Designing a minibinder for a T9SS type A sorting domain-containing protein

The target is a T9SS type A sorting domain-containing protein from Hymenobacter cellulosilyticus.

Target sequence: MGRFTLHLADAAPRTGLRLSLLDATGRTVYAQALAPTSTQVPVVVGPQPAGLYLLRLEGPNGFLATQRLVLQ

Starting binder: MKEITIHNSSKGIQTEEELKNAISVLDKLIDQLENGKGKKELIEEFLIEIYKIYIYFKRKYKKKSSKEMYELKTKYRKVVDKLNQ

A model of the two together, with the target as the first chain:
Amino acid sequence: MGRFTLHLADAAPRTGLRLSLLDATGRTVYAQALAPTSTQVPVVVGPQPAGLYLLRLEGPNGFLATQRLVLQ
Amino acid sequence: MKEITIHNSSKGIQTEEELKNAISVLDKLIDQLENGKGKKELIEEFLIEIYKIYIYFKRKYKKKSSKEMYELKTKYRKVVDKLNQ
Repeated sequence: MGRFTLHLADAAPRTGLRLSLLDATGRTVYAQALAPTSTQVPVVVGPQPAGLYLLRLEGPNGFLATQRLVLQ
Repeated sequence: MKEITIHNSSKGIQTEEELKNAISVLDKLIDQLENGKGKKELIEEFLIEIYKIYIYFKRKYKKKSSKEMYELKTKYRKVVDKLNQ
């Protein structure tokens, strides 16, 4: 069970955000549309194998942020 | 602004388990490339994150070799080489 909190930069877009978690094969194992009113967004993903994943946040006007996530 | 920060309840993610996880991902990337599959952009994103892991432990070990460090470096190079084929 993967649990984490996103901390968005104050300047990050607040509309049109999509969060996704990708495994090494490119499969999206979790996705969530975001409409944050806070810079802290709790996320719970279902059971996933332990390992290294990519967390991807996409937004309007080509906004894209990527960060590794290690699930234990 | 394009950055996000993640807090994970498993603080201290710079453990040797992270090395093993990176090696496992490299194995999967090699398999994809050997089968003529895989998305180049995604593979490059994983390589970026894996390189950060490698550099952290290289500095921590200060030129001491380990099985996991050698294995990671070797497989990292193999993925890069296959991307250029």

Every structure and outcome here is a computed prediction, not a laboratory measurement.

1. Q: What comes of K28Y in the binder's first helix and K52E in its second? A: The pair ranks worse. Binder K28 lies against target A24, and binder K52 grazes target R68. The variant cannot be placed reliably on the target, so its contacts offer no explanation. The starting binder remains the working design.

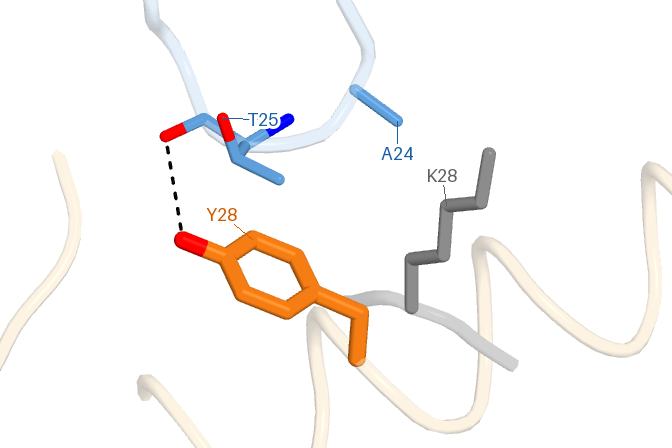
K28Y beside target A24 and T25, with the old side chain gray, the new one orange and target residues blue. Each close-up shows one of several predicted models, with close polar atoms joined by dashes; the discussion ignores those that don't recur across predictions.

2. Q: How do F46R and E49S, both in the second helix, fare? A: They are predicted to weaken binding. Binder F46 nestles among target D23, A24, L52, Y53 and L54, while binder E49 forms a salt bridge with target R68. No dependable binding mode emerges, plausibly because arginine brings charge to a largely hydrophobic patch and serine gives up the bridge.

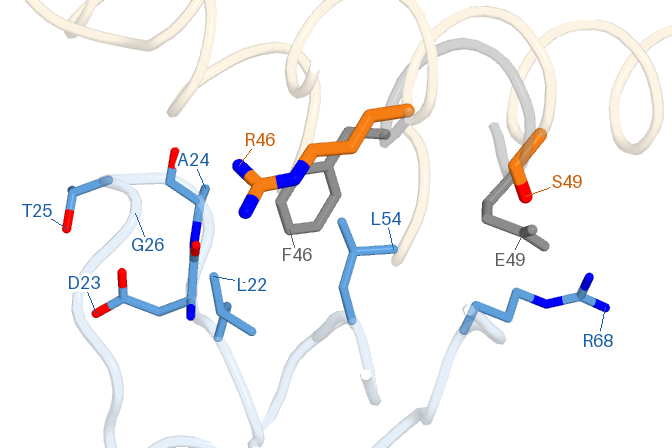
F46R and E49S, overlaid on the earlier pose, near target D23, A24, L54 and R68.

3. Q: What if E45T and E49D shorten two glutamates on the second helix? A: This is computed to be unfavorable. Binder E45 makes a salt bridge to target R56 and a hydrogen bond to target T66. Threonine lacks the charge, and aspartate may fall short of target R68, though the variant's placement is too uncertain to tell.

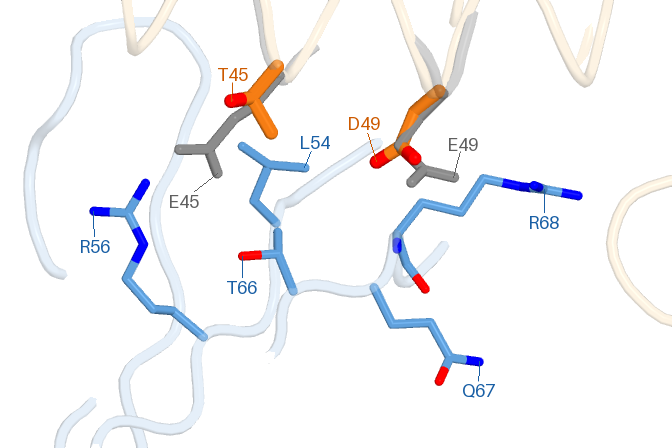
E45T and E49D, overlaid on the earlier pose, near target R56, T66 and R68.

4. Q: And K2S, in the binder's opening loop, with E49H? A: The variant ranks worse. Binder K2 only brushes target A65, so losing the acidic partner of target R68 seems the likelier cost. Without a trustworthy pose, that remains an inference.

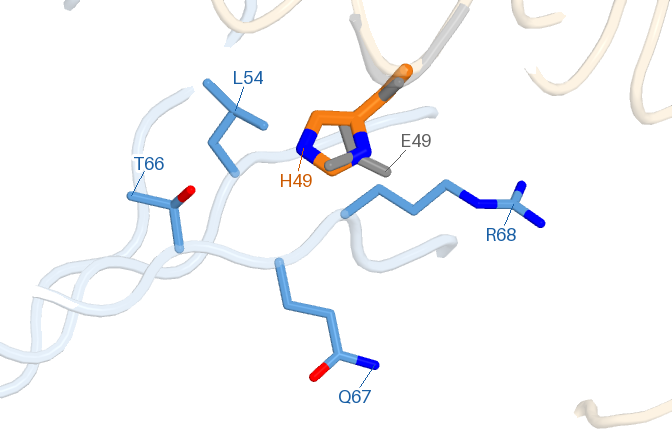
E49H with target L54, T66, Q67 and R68.

5. Q: What happens when E18Q, in the first helix, accompanies E45Y? A: Predicted binding weakens. Binder E18 pairs with target R68 and rests against target V70, while binder E45 pairs with target R56. Both changes remove a negative charge facing an arginine, which may be why the complex becomes uncertain.

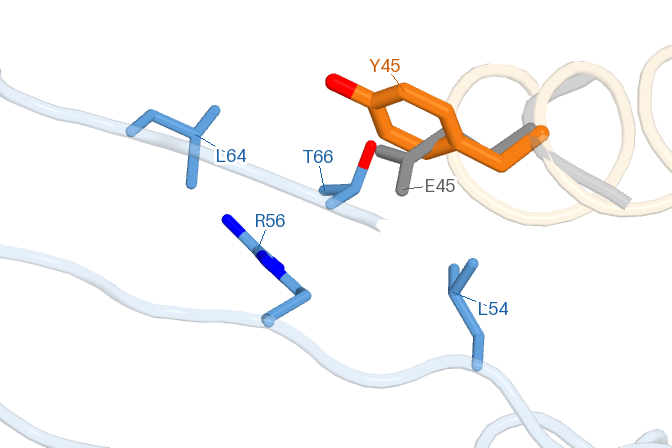
E45Y among target L54, R56, L64 and T66.

6. Q: What does E18Q do by itself? A: It ranks worse, and the binder finds no convincing position. Glutamine is about the size of glutamate and can still form hydrogen bonds, so this isolated change suggests that the charge facing target R68 matters.

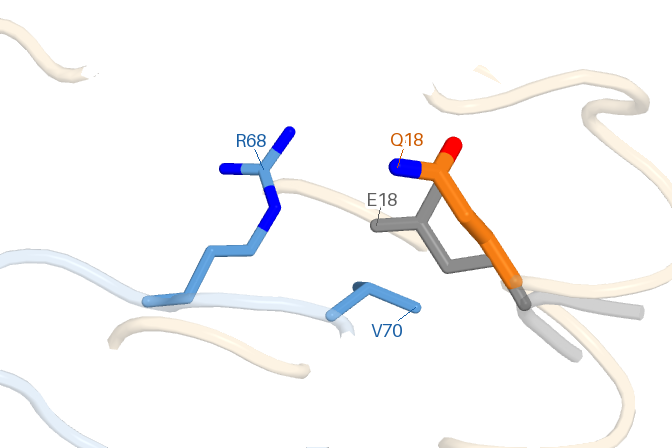
E18Q next to target R68 and V70.

7. Q: Suppose S9Q, in the loop after the binder's strand, comes with F46V? A: The combination is computed to be unfavorable. Binder S9 has only a glancing contact with target R3. The new arrangement is uncertain, but valine probably cannot cover target L52, Y53 and L54 as the ring does, and its branching suits a helix less well.

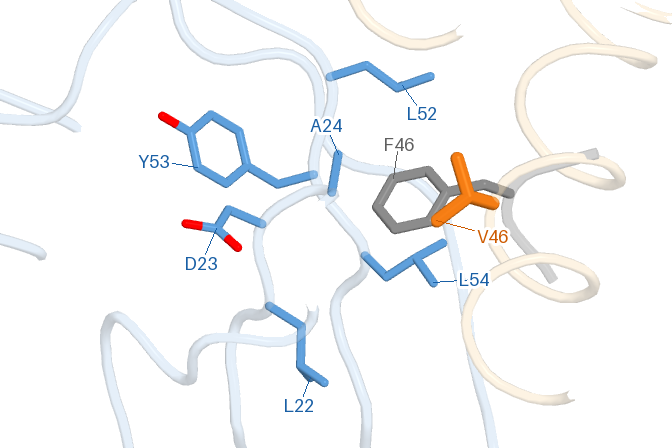
F46V, overlaid on the earlier pose, by target A24, L52, Y53 and L54.

8. Q: Where do E18D and F46N leave the design? A: It ranks worse, with no reliable pose. Aspartate keeps the charge but has less reach toward target R68, and asparagine offers a small polar amide to the hydrophobic patch around target L52. Either could be responsible.

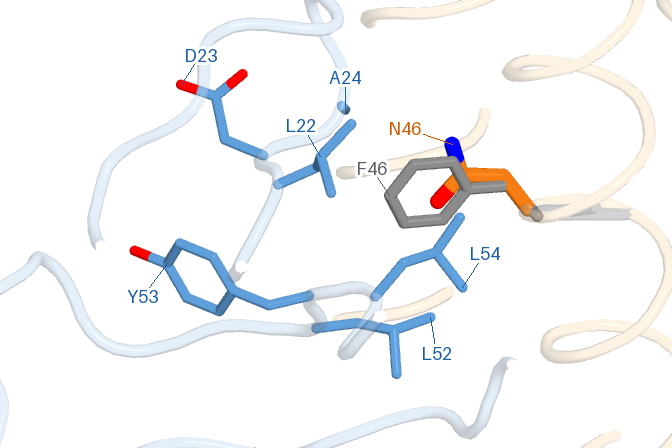
F46N, overlaid on the earlier pose, facing target A24, L52, Y53 and L54.

9. Q: What about I6L, in the binder's strand, alongside E18Q? A: Binding is expected to weaken. Binder I6 fits among target F4, L55, Q67 and L69, whereas the variant has no clear placement. Since E18Q is already unfavorable alone, this round says little about leucine.

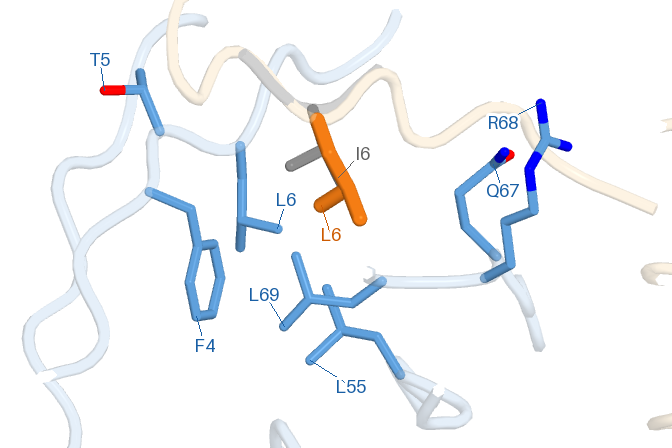
I6L amid target F4, L55, Q67 and L69.

10. Q: How does the design respond to E18A with F46M? A: The computed effect is unfavorable. Alanine cannot bridge to target R68, and methionine, though hydrophobic, replaces a flat ring with a flexible chain. The modelled complex is too doubtful to separate those effects.

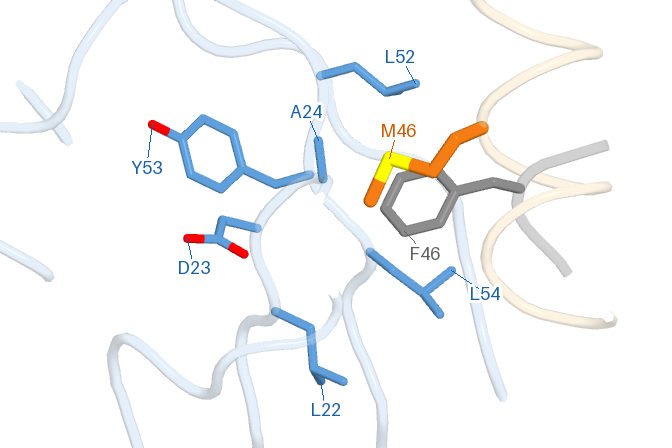
F46M against target D23, A24, L52, Y53 and L54.

11. Q: And if F46M comes instead with M1I, at the binder's tip? A: This also ranks worse, again without a settled pose. Binder M1 merely skims target F63, so suspicion falls on losing the broad contact of binder F46, although that change is not tested alone.

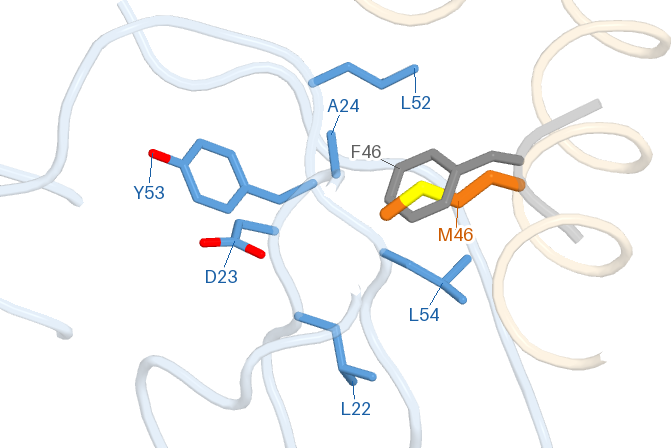
F46M near target L22, A24, L52 and L54.

12. Q: What follows from K2L together with L42I in the second helix? A: The pair ranks far better and becomes the working design. Where lysine only brushed target A65, binder L2 lies against target L57 and F63. Binder I42 turns glancing contacts into firmer ones with target L22 and R56. Elsewhere, binder I4 gains target L6, and binder E45 gains target L54. Better hydrophobic burial is a plausible reason, but neither change can take sole credit.

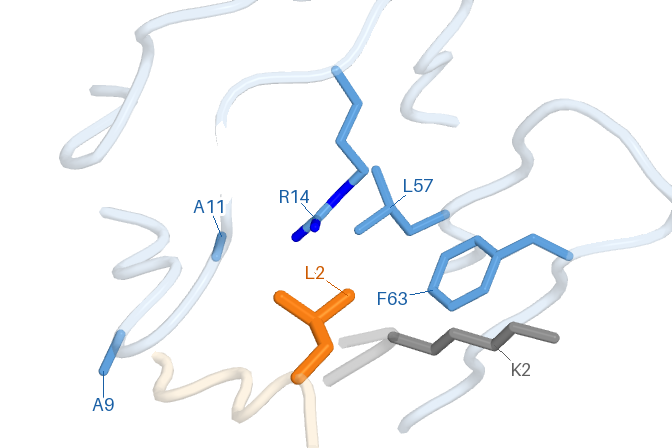
K2L, with the old binder overlaid on the new pose, near target R14, L57 and F63.

13. Q: What do the neighboring loop changes N8W and S9D bring? A: They are predicted to weaken binding. In the working design, binder N8 grazes target R3 and binder S9 has no lasting partner. The tryptophan meets target L69, the aspartate forms a salt bridge with target R3, and the second helix gains hydrogen bonds. These added contacts do not explain the outcome.

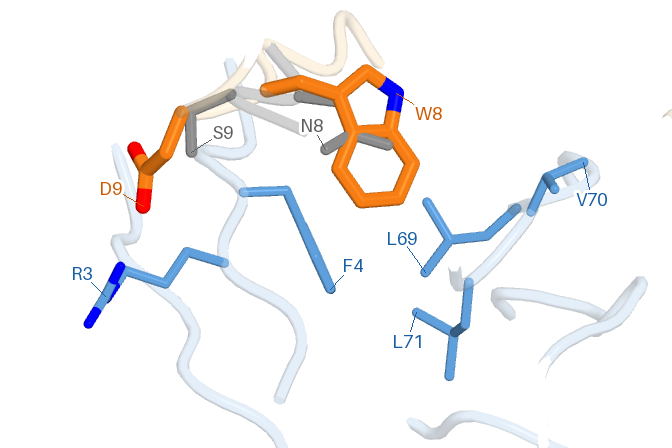
N8W and S9D with target R3, F4 and L69.

14. Q: What is the effect of N21A, in the first helix? A: It is computed to be favorable and is carried forward. Asparagine contacts target G51, while alanine also reaches target L52. A small, nonpolar, helix-favoring residue probably sits more comfortably here. Binder I50 gains target L52, binder E45 gains a hydrogen bond to target T66, and binder I42 shifts from target L22 and R56 to target G26.

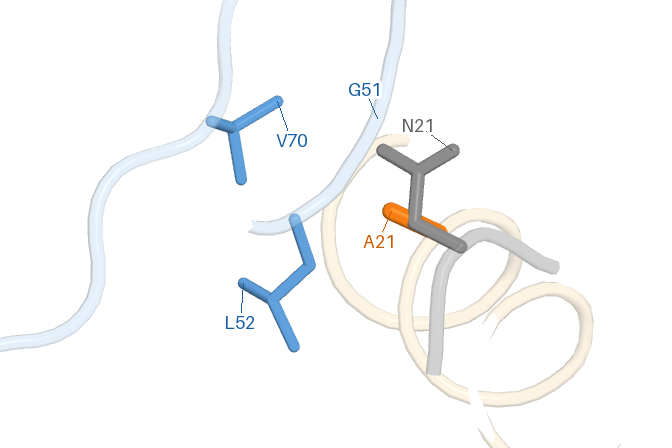
N21A facing target G51, L52 and V70.

15. Q: How do L2V and E49D compare with the working design? A: They rank far worse, leaving no credible pose. Binder L2 by now touches target L8, R14, L57 and F63, and binder E49 still bridges to target R68. Both changes keep the chemical class but shorten the side chain, suggesting that reach matters at one or both sites.

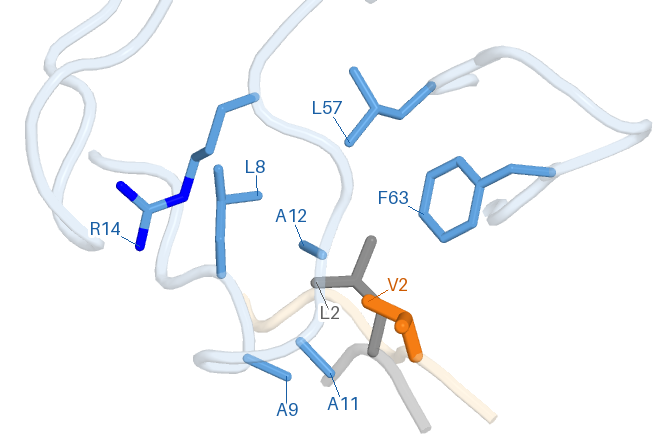
L2V among target L8, R14, L57 and F63.

16. Q: What of L29V, in the first helix, with E49M? A: Predicted binding weakens greatly. Binder position 29 hardly meets target A24 either way. Methionine lies against target L52, L54 and R68 but forfeits the salt bridge. Farther off, binder L2 loses target L57, binder I6 loses target L69, and binder E3 loses its backbone hydrogen bond to target A9. Nonpolar contact at position 49 may be a poor substitute for a polar bond.

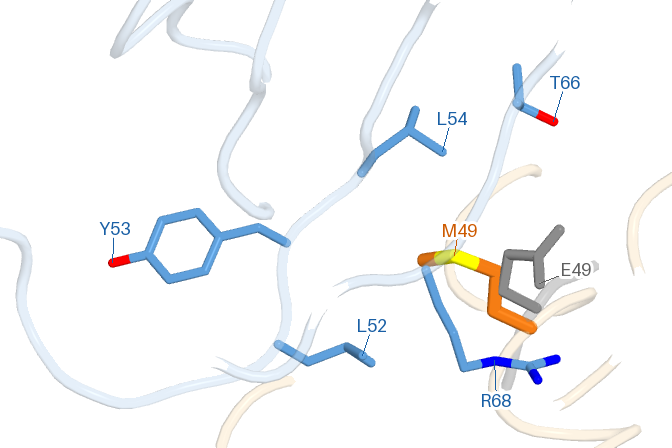
E49M beside target L52, L54 and R68.

17. Q: What happens with Q14N, in the loop before the first helix, and E49Q? A: They are predicted to strengthen binding, and both join the working design. Binder Q49 trades the salt bridge for a hydrogen bond to the backbone of target R68, while resting against target Q67 and R68. Binder N14 also hydrogen-bonds to that arginine, where Q14 had no stable partner. These bonds may together outweigh the lost charge.

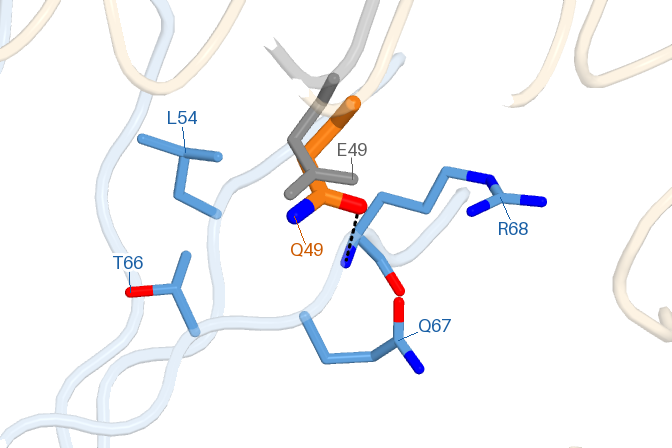
E49Q alongside target T66, Q67 and R68.

18. Q: How do H7Y in the binder's strand and V25A in its first helix turn out? A: The variant ranks better, and both changes are kept. Binder Y7 preserves the backbone hydrogen bond to target T5 and adds contact with target H7. Binder A25 keeps target L52 but releases target A24, whose backbone also loses its hydrogen bond from binder Q32. Binder I42 moves from target G26 back to target L22 and R56. The gain could come from the aromatic contact, the resettled helices or both.

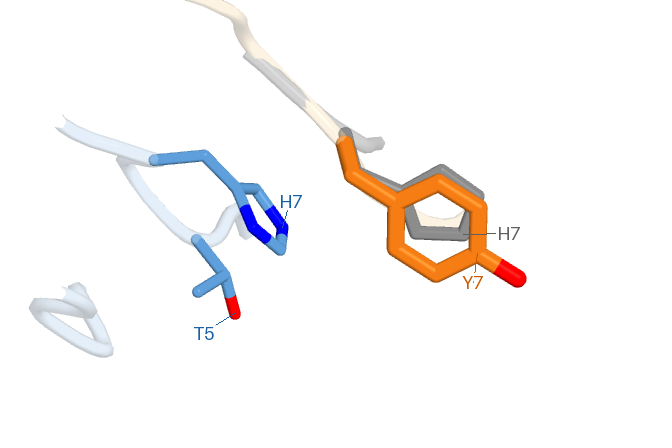
Binder H7Y opposite target T5 and H7.

19. Q: What results from N8L in the loop and E45K in the second helix? A: The pair is computed to be strongly unfavorable. Binder L8 turns fleeting contacts into a firmer one with target F4. Binder K45, however, loses the bridge to target R56 and the contact with target T66, and scarcely reaches target L54. Binder I42 also loses target R56, and binder Q49 loses target Q67 and its bond to the target R68 backbone. Repulsion between the lysine and target R56 is a likely cause.

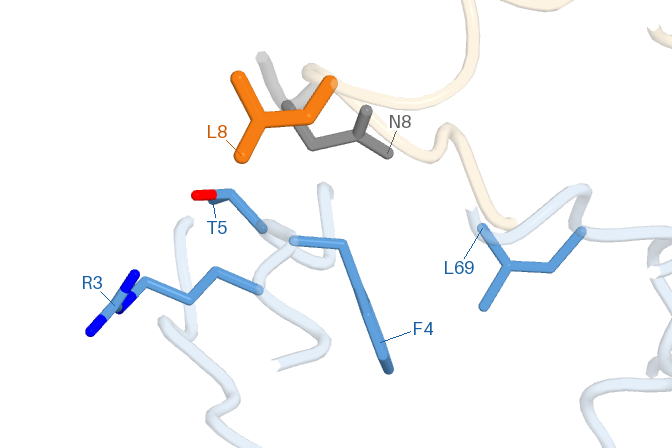
N8L near target R3, F4, T5 and L69.

The best design overall comes from round 18 and carries K2L, H7Y, Q14N, N21A, V25A, L42I and E49Q. It ranks far better than the start, and its interface is predicted with confidence.

Final binder: MLEITIYNSSKGINTEEELKAAISALDKLIDQLENGKGKKEIIEEFLIQIYKIYIYFKRKYKKKSSKEMYELKTKYRKVVDKLNQ

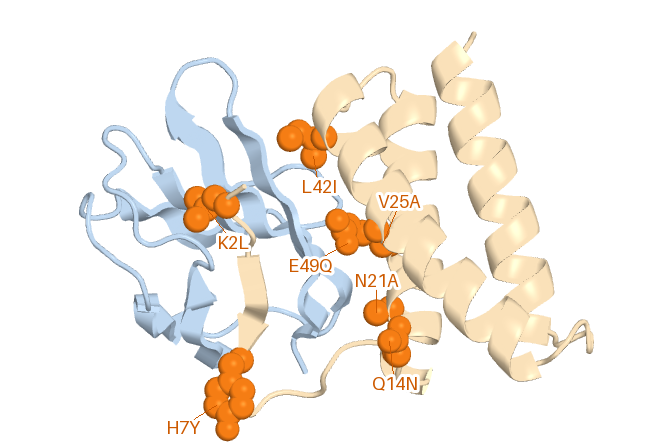
The whole final complex, with the target pale blue, the binder pale orange and side chains that differ from the start as orange spheres.

What, then, does this target want from a binder? The predictions favor a strand paired with the backbone of target T5 and H7 and lined with hydrophobic side chains. Binder L2 reaches target L57 and F63, binder I4 and I6 cover the surface around target L55, A65 and L69, and binder Y7 meets target H7.

On the helices, they favor aromatic F46 over the target's L52, Y53 and L54, supported by binder I42 and I50. Alanine suits binder position 21, opposite target G51, and is accommodated at 25. Around this core, binder E18 and E45 supply full-length acids for target R68 and R56 respectively, while binder N14 and Q49 offer neutral hydrogen bonds to target R68. Only the preferences at 18 and 21 rest on isolated changes.

The predictions argue against neutralizing binder E18 and, on the evidence of paired changes, against replacing binder F46, removing or reversing the charge at 45, or putting serine, aspartate, histidine or methionine at 49. Extra contacts from binder positions 8 and 9 are no assurance of stronger predicted binding.